# Design review: a nanobody against a DUF4168 domain-containing protein

The target is a DUF4168 domain-containing protein from Hymenobacteraceae.

Target sequence, possibly a single domain: MKTILFSTCLFLALAFSASAQEAPKNDAVEKTSVSISRRMVQEMGLNEVDFIQVRNLNQERLQKAAQASRTYDNDPSSLETALREIDEEFETKLFRILSNRQLEAYAEFKLKPEGNFLSLVQQVSPKSKKKR

Starting nanobody (VHH), numbered sequentially along the chain: QVQLQESGGGLVQPGGSLRLSCAASGFTLSNFLMSWVRQAPGEGREWVSSISSYTGTTYYADSVKGRFTIARDNVKNTLYLLMDSLKSDDTAVYYCARFPPFGLPGRPSWGQGTQVTVSS

Computed backbone of the complex, before any changes:
């Protein structure tokens, strides 16, 4: 009885460590996704349904970008390719949501630092790349 | 310098077909997200279709899905829109657009457009 409980506790401790590494949302991803999505509401005039969809798209691309930054930490060429594909997938999904007027507003917004994908990636990347 | 030149528009009867072309110069077309956008009289511009860089994945607005096909010819550096089963609602000026990739400054590059008219 005690040996079974001890083994269960040890297994849970290992699983807890693995879950902590995989389960916790990147706090920077969530904060950055909300922040950029609220700016996009202001810049493009999104309604509430579109805002929810846009926020989900932003969270998806920033999570993928954070993962790509970890995966290709020492491989700038592969990182650039991954980030390009991530952003193009995002933009294609976004184009399905936005009207033509909103597409023009989005194109202008991308020129601003707060709308630039590389700037957003820096906000969600590992410490050695982020915040310096 | 970047240039986009659309052609292939014209007058067509409902149910007819057209192929639009967009000749690109000053850049390699397959390195960019390329799109077709249209503008009907008195309306804003409406996104129609895109083709992704690298993989060439295609995307369509619901209003044209199943009727339109976007394609590119990397040898000729030309983007196409094959339009079938045309309706009066498809009447518009059609533009080819190159959106800037991430990390590059700039605005979208647009062509001058080609008129498609579907007469009832």

All structures and binding effects here are computed rather than measured, and may be mistaken.

## F102Y

This change adds a hydroxyl to Phe102 in the binder's CDR3. The parent, here the starting design, has no reliable pose from which to read contacts. The predicted effect on binding is neutral, and the change is not kept. The variant is no easier to place, so the structure offers no explanation.

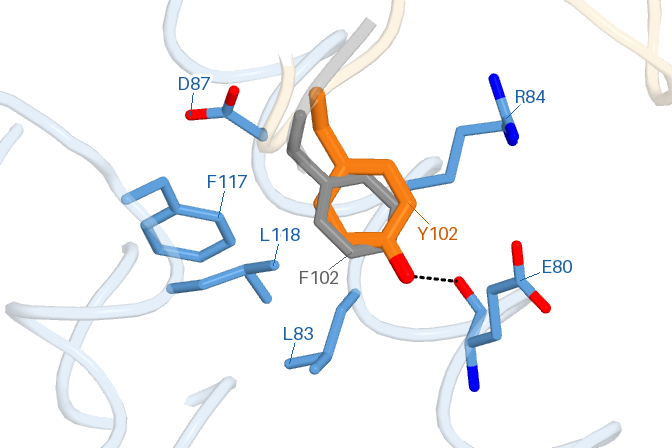
F102Y near target Glu80, Leu83, Arg84, Asp87, Phe117 and Leu118, with the old side chain gray, the new one orange and target residues blue. Throughout, dashed lines are the polar contacts of just the one model drawn; the discussion ignores those that don't recur across predictions.

## N31R and F102R

Arginines replace the binder's Asn31 in CDR1 and Phe102, whose partners are unknown. Against the parent, predicted binding is weaker, and both changes are dropped. The pose stays unresolved, so the loss cannot be traced to either added charge or to the missing ring.

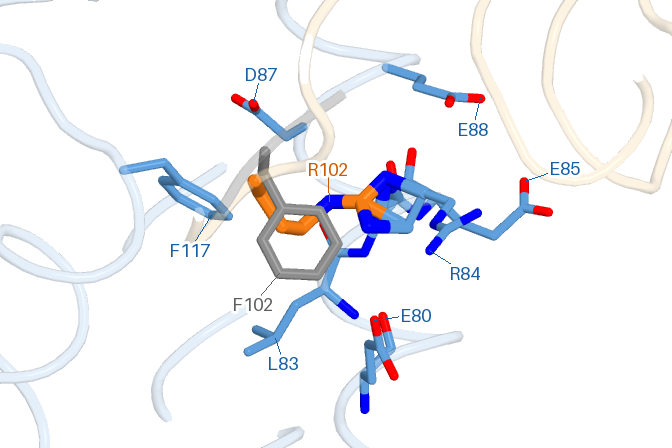
F102R with target Glu80, Leu83, Arg84, Glu85, Asp87, Glu88 and Phe117.

## F99W

The binder's Phe99 in CDR3, also without assignable contacts, becomes the larger aromatic tryptophan. The computed verdict is an equivalent binder, and Phe99 stays. Docking remains too uncertain to show how the larger ring fits.

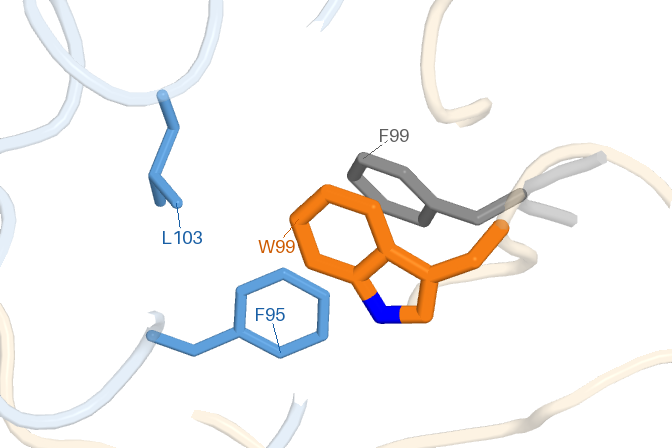
F99W beside target Phe95 and Leu103.

## Y54V and T55Y

In the binder's CDR2, Tyr54 becomes valine and Thr55 becomes tyrosine, shifting the aromatic ring along by one position. Neither old residue has known partners. Set against the parent, this variant is predicted to be a much stronger binder, and it becomes the new parent.

A credible pose now appears. Val54 rests against target Thr81 and Arg84, while Tyr55 lies against target Glu85. Compact valine may fit the helix surface better than tyrosine, while the relocated ring may cover the glutamate's carbon stem. Neither change is tested alone, so they share the credit.

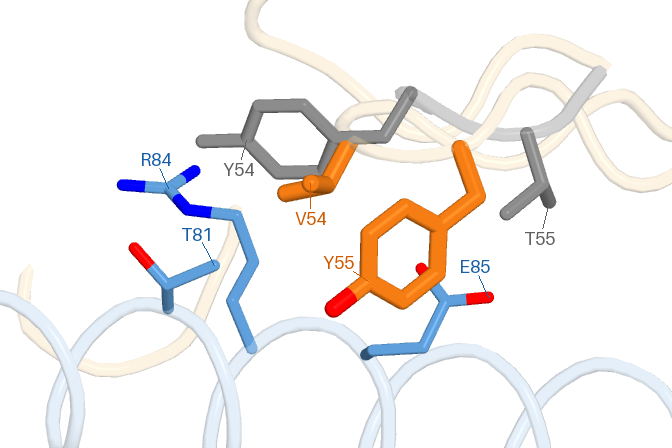
Y54V and T55Y with target Thr81, Arg84 and Glu85.

## F32K

Lysine replaces the binder's Phe32, a CDR1 residue that only grazes target Glu88. Predicted binding worsens sharply, and Phe32 is retained. The variant has no dependable pose. So faint a contact does not explain the loss; the ring may instead support the binder's own loops.

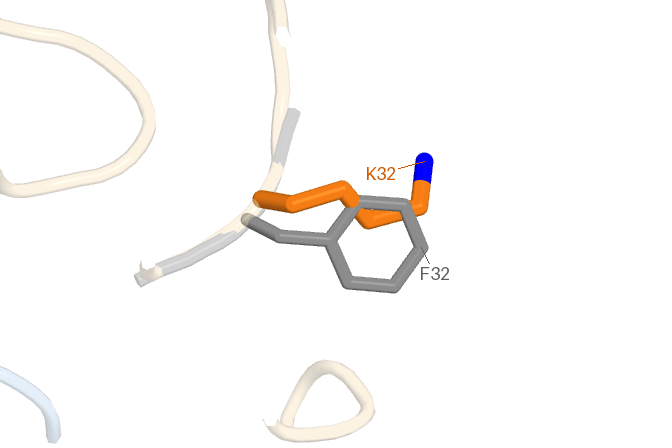
F32K, with no target residue close enough to be drawn.

## S50Q and F102V

The binder's Ser50 in CDR2, which brushes target Thr92 and Phe95, becomes glutamine. Its Phe102, now nestled among target Leu83, Arg84, Asp87, Phe117 and Leu118, becomes valine. The predicted effect is strongly unfavorable, and the parent stands.

The variant cannot be placed reliably. Valine is probably too short to fill the ring's largely hydrophobic site, and glutamine may crowd the interface. Either could account for the loss.

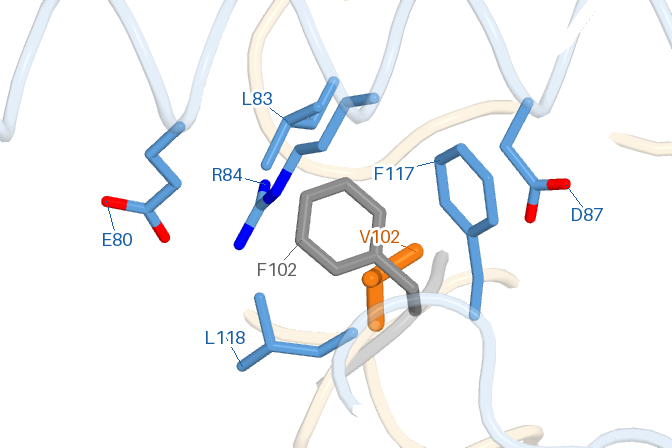
F102V among target Glu80, Leu83, Arg84, Asp87, Phe117 and Leu118.

## L33A and R107K

Alanine replaces the binder's Leu33 in CDR1, which sits against target Glu88 and Phe95. Lysine replaces Arg107 in CDR3, which forms a salt bridge with target Glu108. Compared with the parent, modelled binding is far weaker, so neither change is kept.

No clear pose survives. Since lysine preserves the charge, lost hydrophobic packing at position 33 is the likelier cause, although the pair does not separate the two effects.

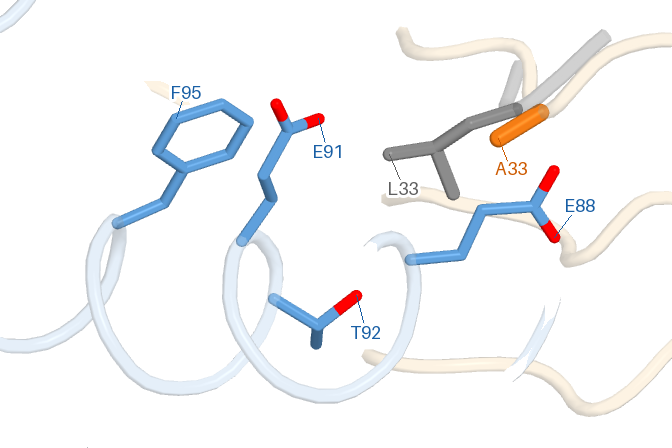
L33A facing target Glu88, Glu91, Thr92 and Phe95.

## Y59K

The binder's Tyr59 in CDR2, which leans on target Thr92, becomes lysine. The predicted verdict is an impaired binder, and Tyr59 stays. The pose becomes uncertain. A flexible, charged chain probably cannot replace the broad face that the ring presents to the helix, even with acidic target residues nearby.

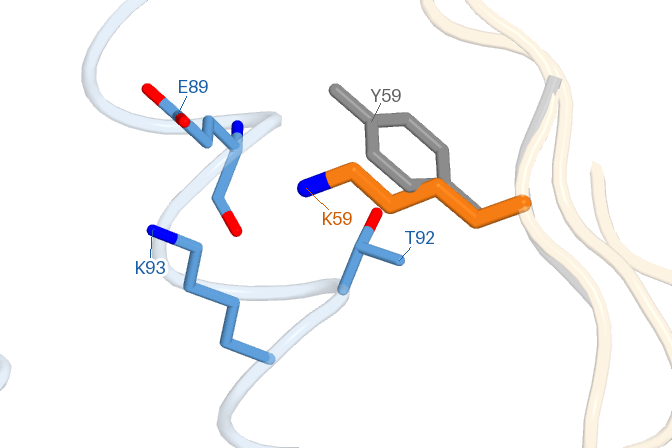
Y59K laid onto the parent's pose, with target Glu89, Thr92 and Lys93.

## G103L

Leucine replaces the binder's Gly103, a CDR3 residue with no consistent target contact. This variant is expected to bind much more strongly than the parent, and it is carried forward.

The new side chain packs against target Glu80. Elsewhere, binder Phe99 gains contact with the target's own Leu103. Leucine likely covers surface that glycine cannot reach, and removing a flexible glycine may also steady the loop.

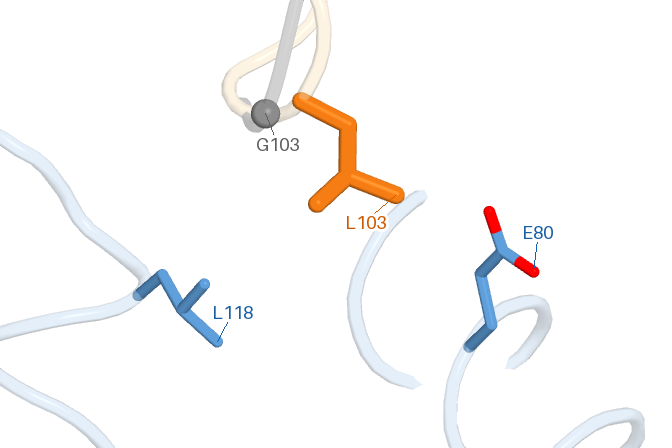
G103L next to target Glu80 and Leu118.

## L33N and R107N

Asparagine replaces both binder Leu33, which contacts target Glu88 and Phe95, and binder Arg107, which lies against target Glu108 and pairs with its charge. Computed binding worsens greatly, and the changes are discarded.

Asn33 keeps the Glu88 contact but not Phe95, and Asn107 finds no lasting partner. Binder Leu103 picks up target Leu118, but binder Phe99 leaves target Leu103. Backbone hydrogen bonds from binder Pro100 to target Lys110 and from binder Phe102 to target Asn116 also disappear. Losing a hydrophobic contact and a salt bridge together seems to loosen much of CDR3.

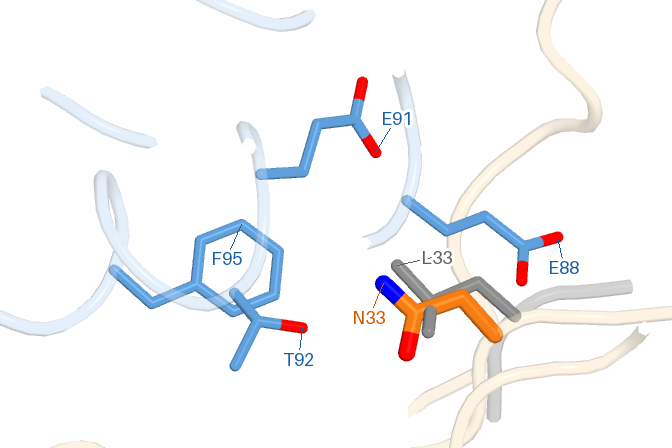
L33N with target Glu88, Glu91, Thr92 and Phe95.

## L33N and R107K

Binder Leu33, against target Glu88 and Phe95, again becomes asparagine, while Arg107, the partner of target Glu108, becomes lysine. The predicted effect is strongly unfavorable, and the parent is unchanged.

Lys107 preserves both the packing and the salt bridge, whereas Asn33 again misses Phe95. Backbone hydrogen bonds from binder Asn31 to target Arg84 and from binder Phe102 to target Asn116 are lost. A large drop with the charge pair intact points toward position 33, where a polar amide is a poor partner for a phenyl ring. A cost from lysine is not excluded.

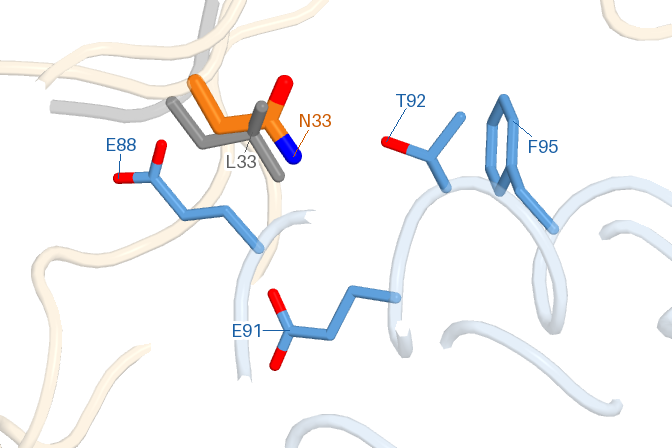
L33N near target Glu88, Glu91, Thr92 and Phe95.

## L103R and G106V

In the binder's CDR3, Leu103, which rests on target Glu80, becomes arginine, and Gly106, which skims target Leu111, becomes valine. Against the parent, predicted binding is stronger, and both changes are adopted.

Arg103 packs against target Glu80 and Leu118 and forms a salt bridge with Glu80. Val106 still only skims Leu111. Binder Phe102 also gains contact with Glu80, and binder Arg107 with Leu111. Arginine plausibly suits this site because its long stem packs as leucine does while its tip complements the acid. Valine may help by shaping the loop, so the gain belongs to the pair.

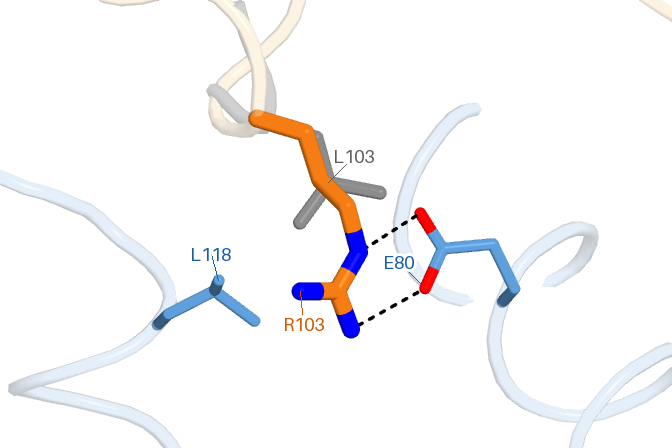
L103R beside target Glu80 and Leu118.

## F32H and Y59S

Histidine replaces binder Phe32, which lightly touches target Arg84 and Glu88. Serine replaces binder Tyr59, which covers target Glu89 and Thr92. The modelled verdict is an impaired binder, and neither change is kept.

His32 retains only a faint contact with Glu88, and Ser59 scarcely reaches Thr92. The lost tyrosine packing is the most visible likely cause, though a more polar residue at position 32 may add to it.

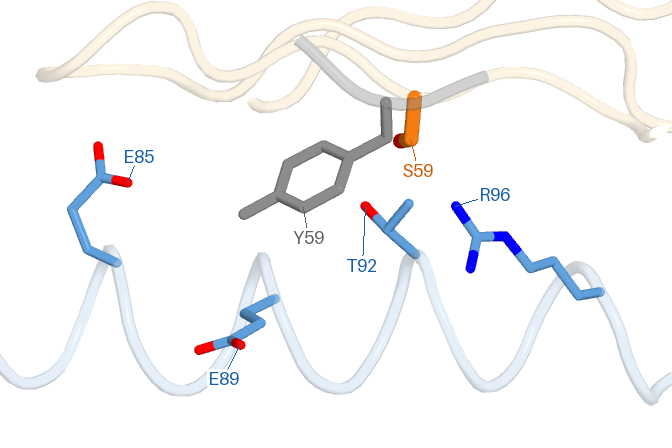
Y59S with target Glu85, Glu89, Thr92 and Arg96.

## F99M

Binder Phe99, which spans target Phe95 and Leu103, becomes methionine. Set against the parent, the variant is a weaker binder in the prediction, so Phe99 remains.

Met99 reaches Phe95 but not target Leu103, and binder Leu33 also loses its hold on Phe95. Hydrophobicity alone appears insufficient here: the rigid, flat ring may organize the whole cluster.

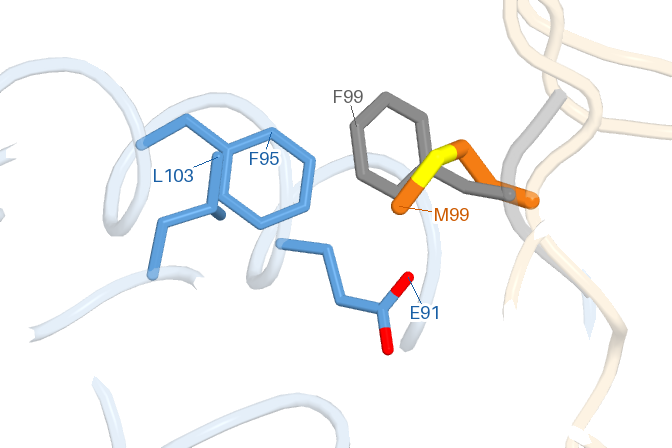
F99M facing target Glu91, Phe95 and Leu103.

## F99I and R103V

Isoleucine replaces binder Phe99, the partner of target Phe95 and Leu103. Valine replaces binder Arg103, which contacts target Leu118 and is salt-bridged to target Glu80. Predicted binding worsens, and the parent is retained.

Ile99 keeps only Phe95, and Val103 keeps only uncharged packing with Glu80. Binder Pro101 gains target Arg84, but binder Tyr55 loses target Thr81 and binder Phe102 loses Glu80. Both branched replacements probably lack the reach of the residues they replace, though their separate costs are unknown.

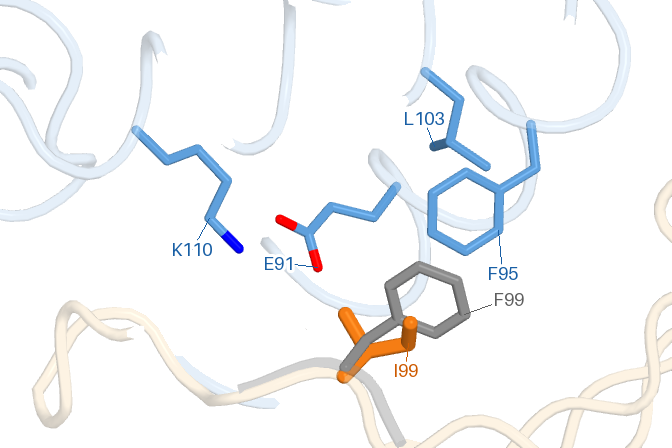
F99I with target Glu91, Phe95, Leu103 and Lys110.

## S53D and R107G

The binder's Ser53 in CDR2 becomes aspartate, and its Arg107 becomes glycine. The serine hydrogen-bonds to target Arg84 and Glu88, with a backbone bond to Glu88 as well. The arginine pairs with target Glu108 and rests on target Leu111. The predicted effect is strongly unfavorable, and both changes are dropped.

The variant has no trustworthy pose. Aspartate may be repelled by Glu88, while glycine gives up the salt bridge and may slacken CDR3. Either could be responsible.

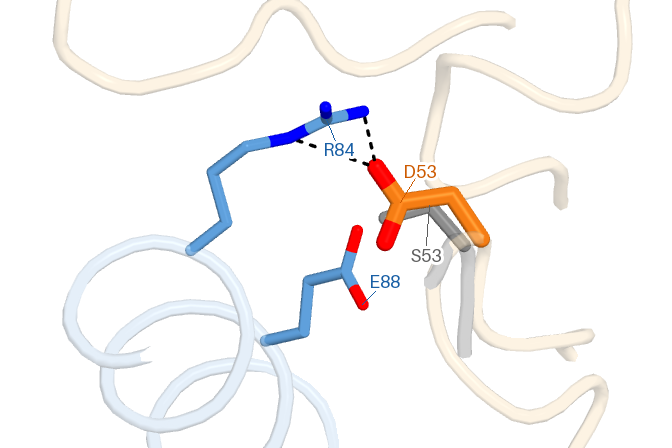
S53D beside target Arg84 and Glu88.

## The final design: Y54V, T55Y, G103R and G106V

The best design overall is predicted to bind far better than the start, and its interface is modelled with confidence.

Final sequence: QVQLQESGGGLVQPGGSLRLSCAASGFTLSNFLMSWVRQAPGEGREWVSSISSVYGTTYYADSVKGRFTIARDNVKNTLYLLMDSLKSDDTAVYYCARFPPFRLPVRPSWGQGTQVTVSS

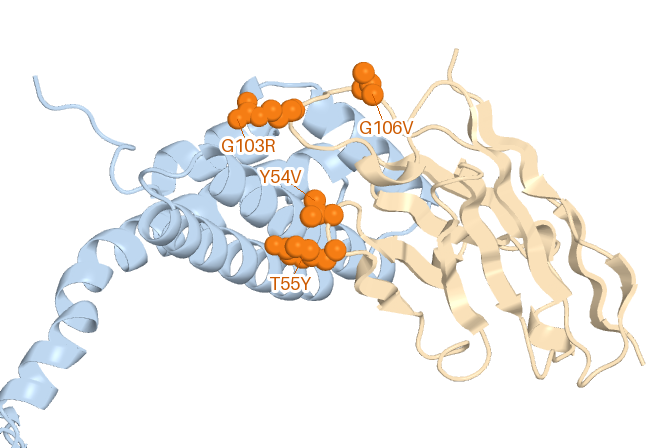
The whole final complex, with the target pale blue, the binder pale orange and the side chains that differ from the start as orange spheres.

## What the target wants from a binder

The predictions favor hydrophobic packing at two target patches. Around target Phe95 and Leu103, they prefer leucine at binder position 33 and an aromatic ring at 99. Around target Leu83, Phe117 and Leu118, they appear to prefer a ring at binder position 102. Long, positive side chains suit the neighboring acids, with binder Arg103 meeting target Glu80 and binder Arg107 meeting target Glu108.

Along the target helix from Thr81 to Thr92, the favored CDR2 has a small hydrogen-bonding serine at 53, compact valine at 54, and tyrosines at 55 and 59. Binder Ser52 and Thr57 hydrogen-bond to target Glu85. The binder's framework adds packing through Arg45, Trp47 and Trp110, and a salt bridge from Asp62 to target Arg96, though these framework positions are untested.

The predictions disfavor lysine at binder positions 32 and 59 and methionine at 99. On the less certain evidence of paired changes, they also argue against small or polar residues at 33, losing the ring at 102, shortening 103, removing the charge at 107, and placing an acid at 53.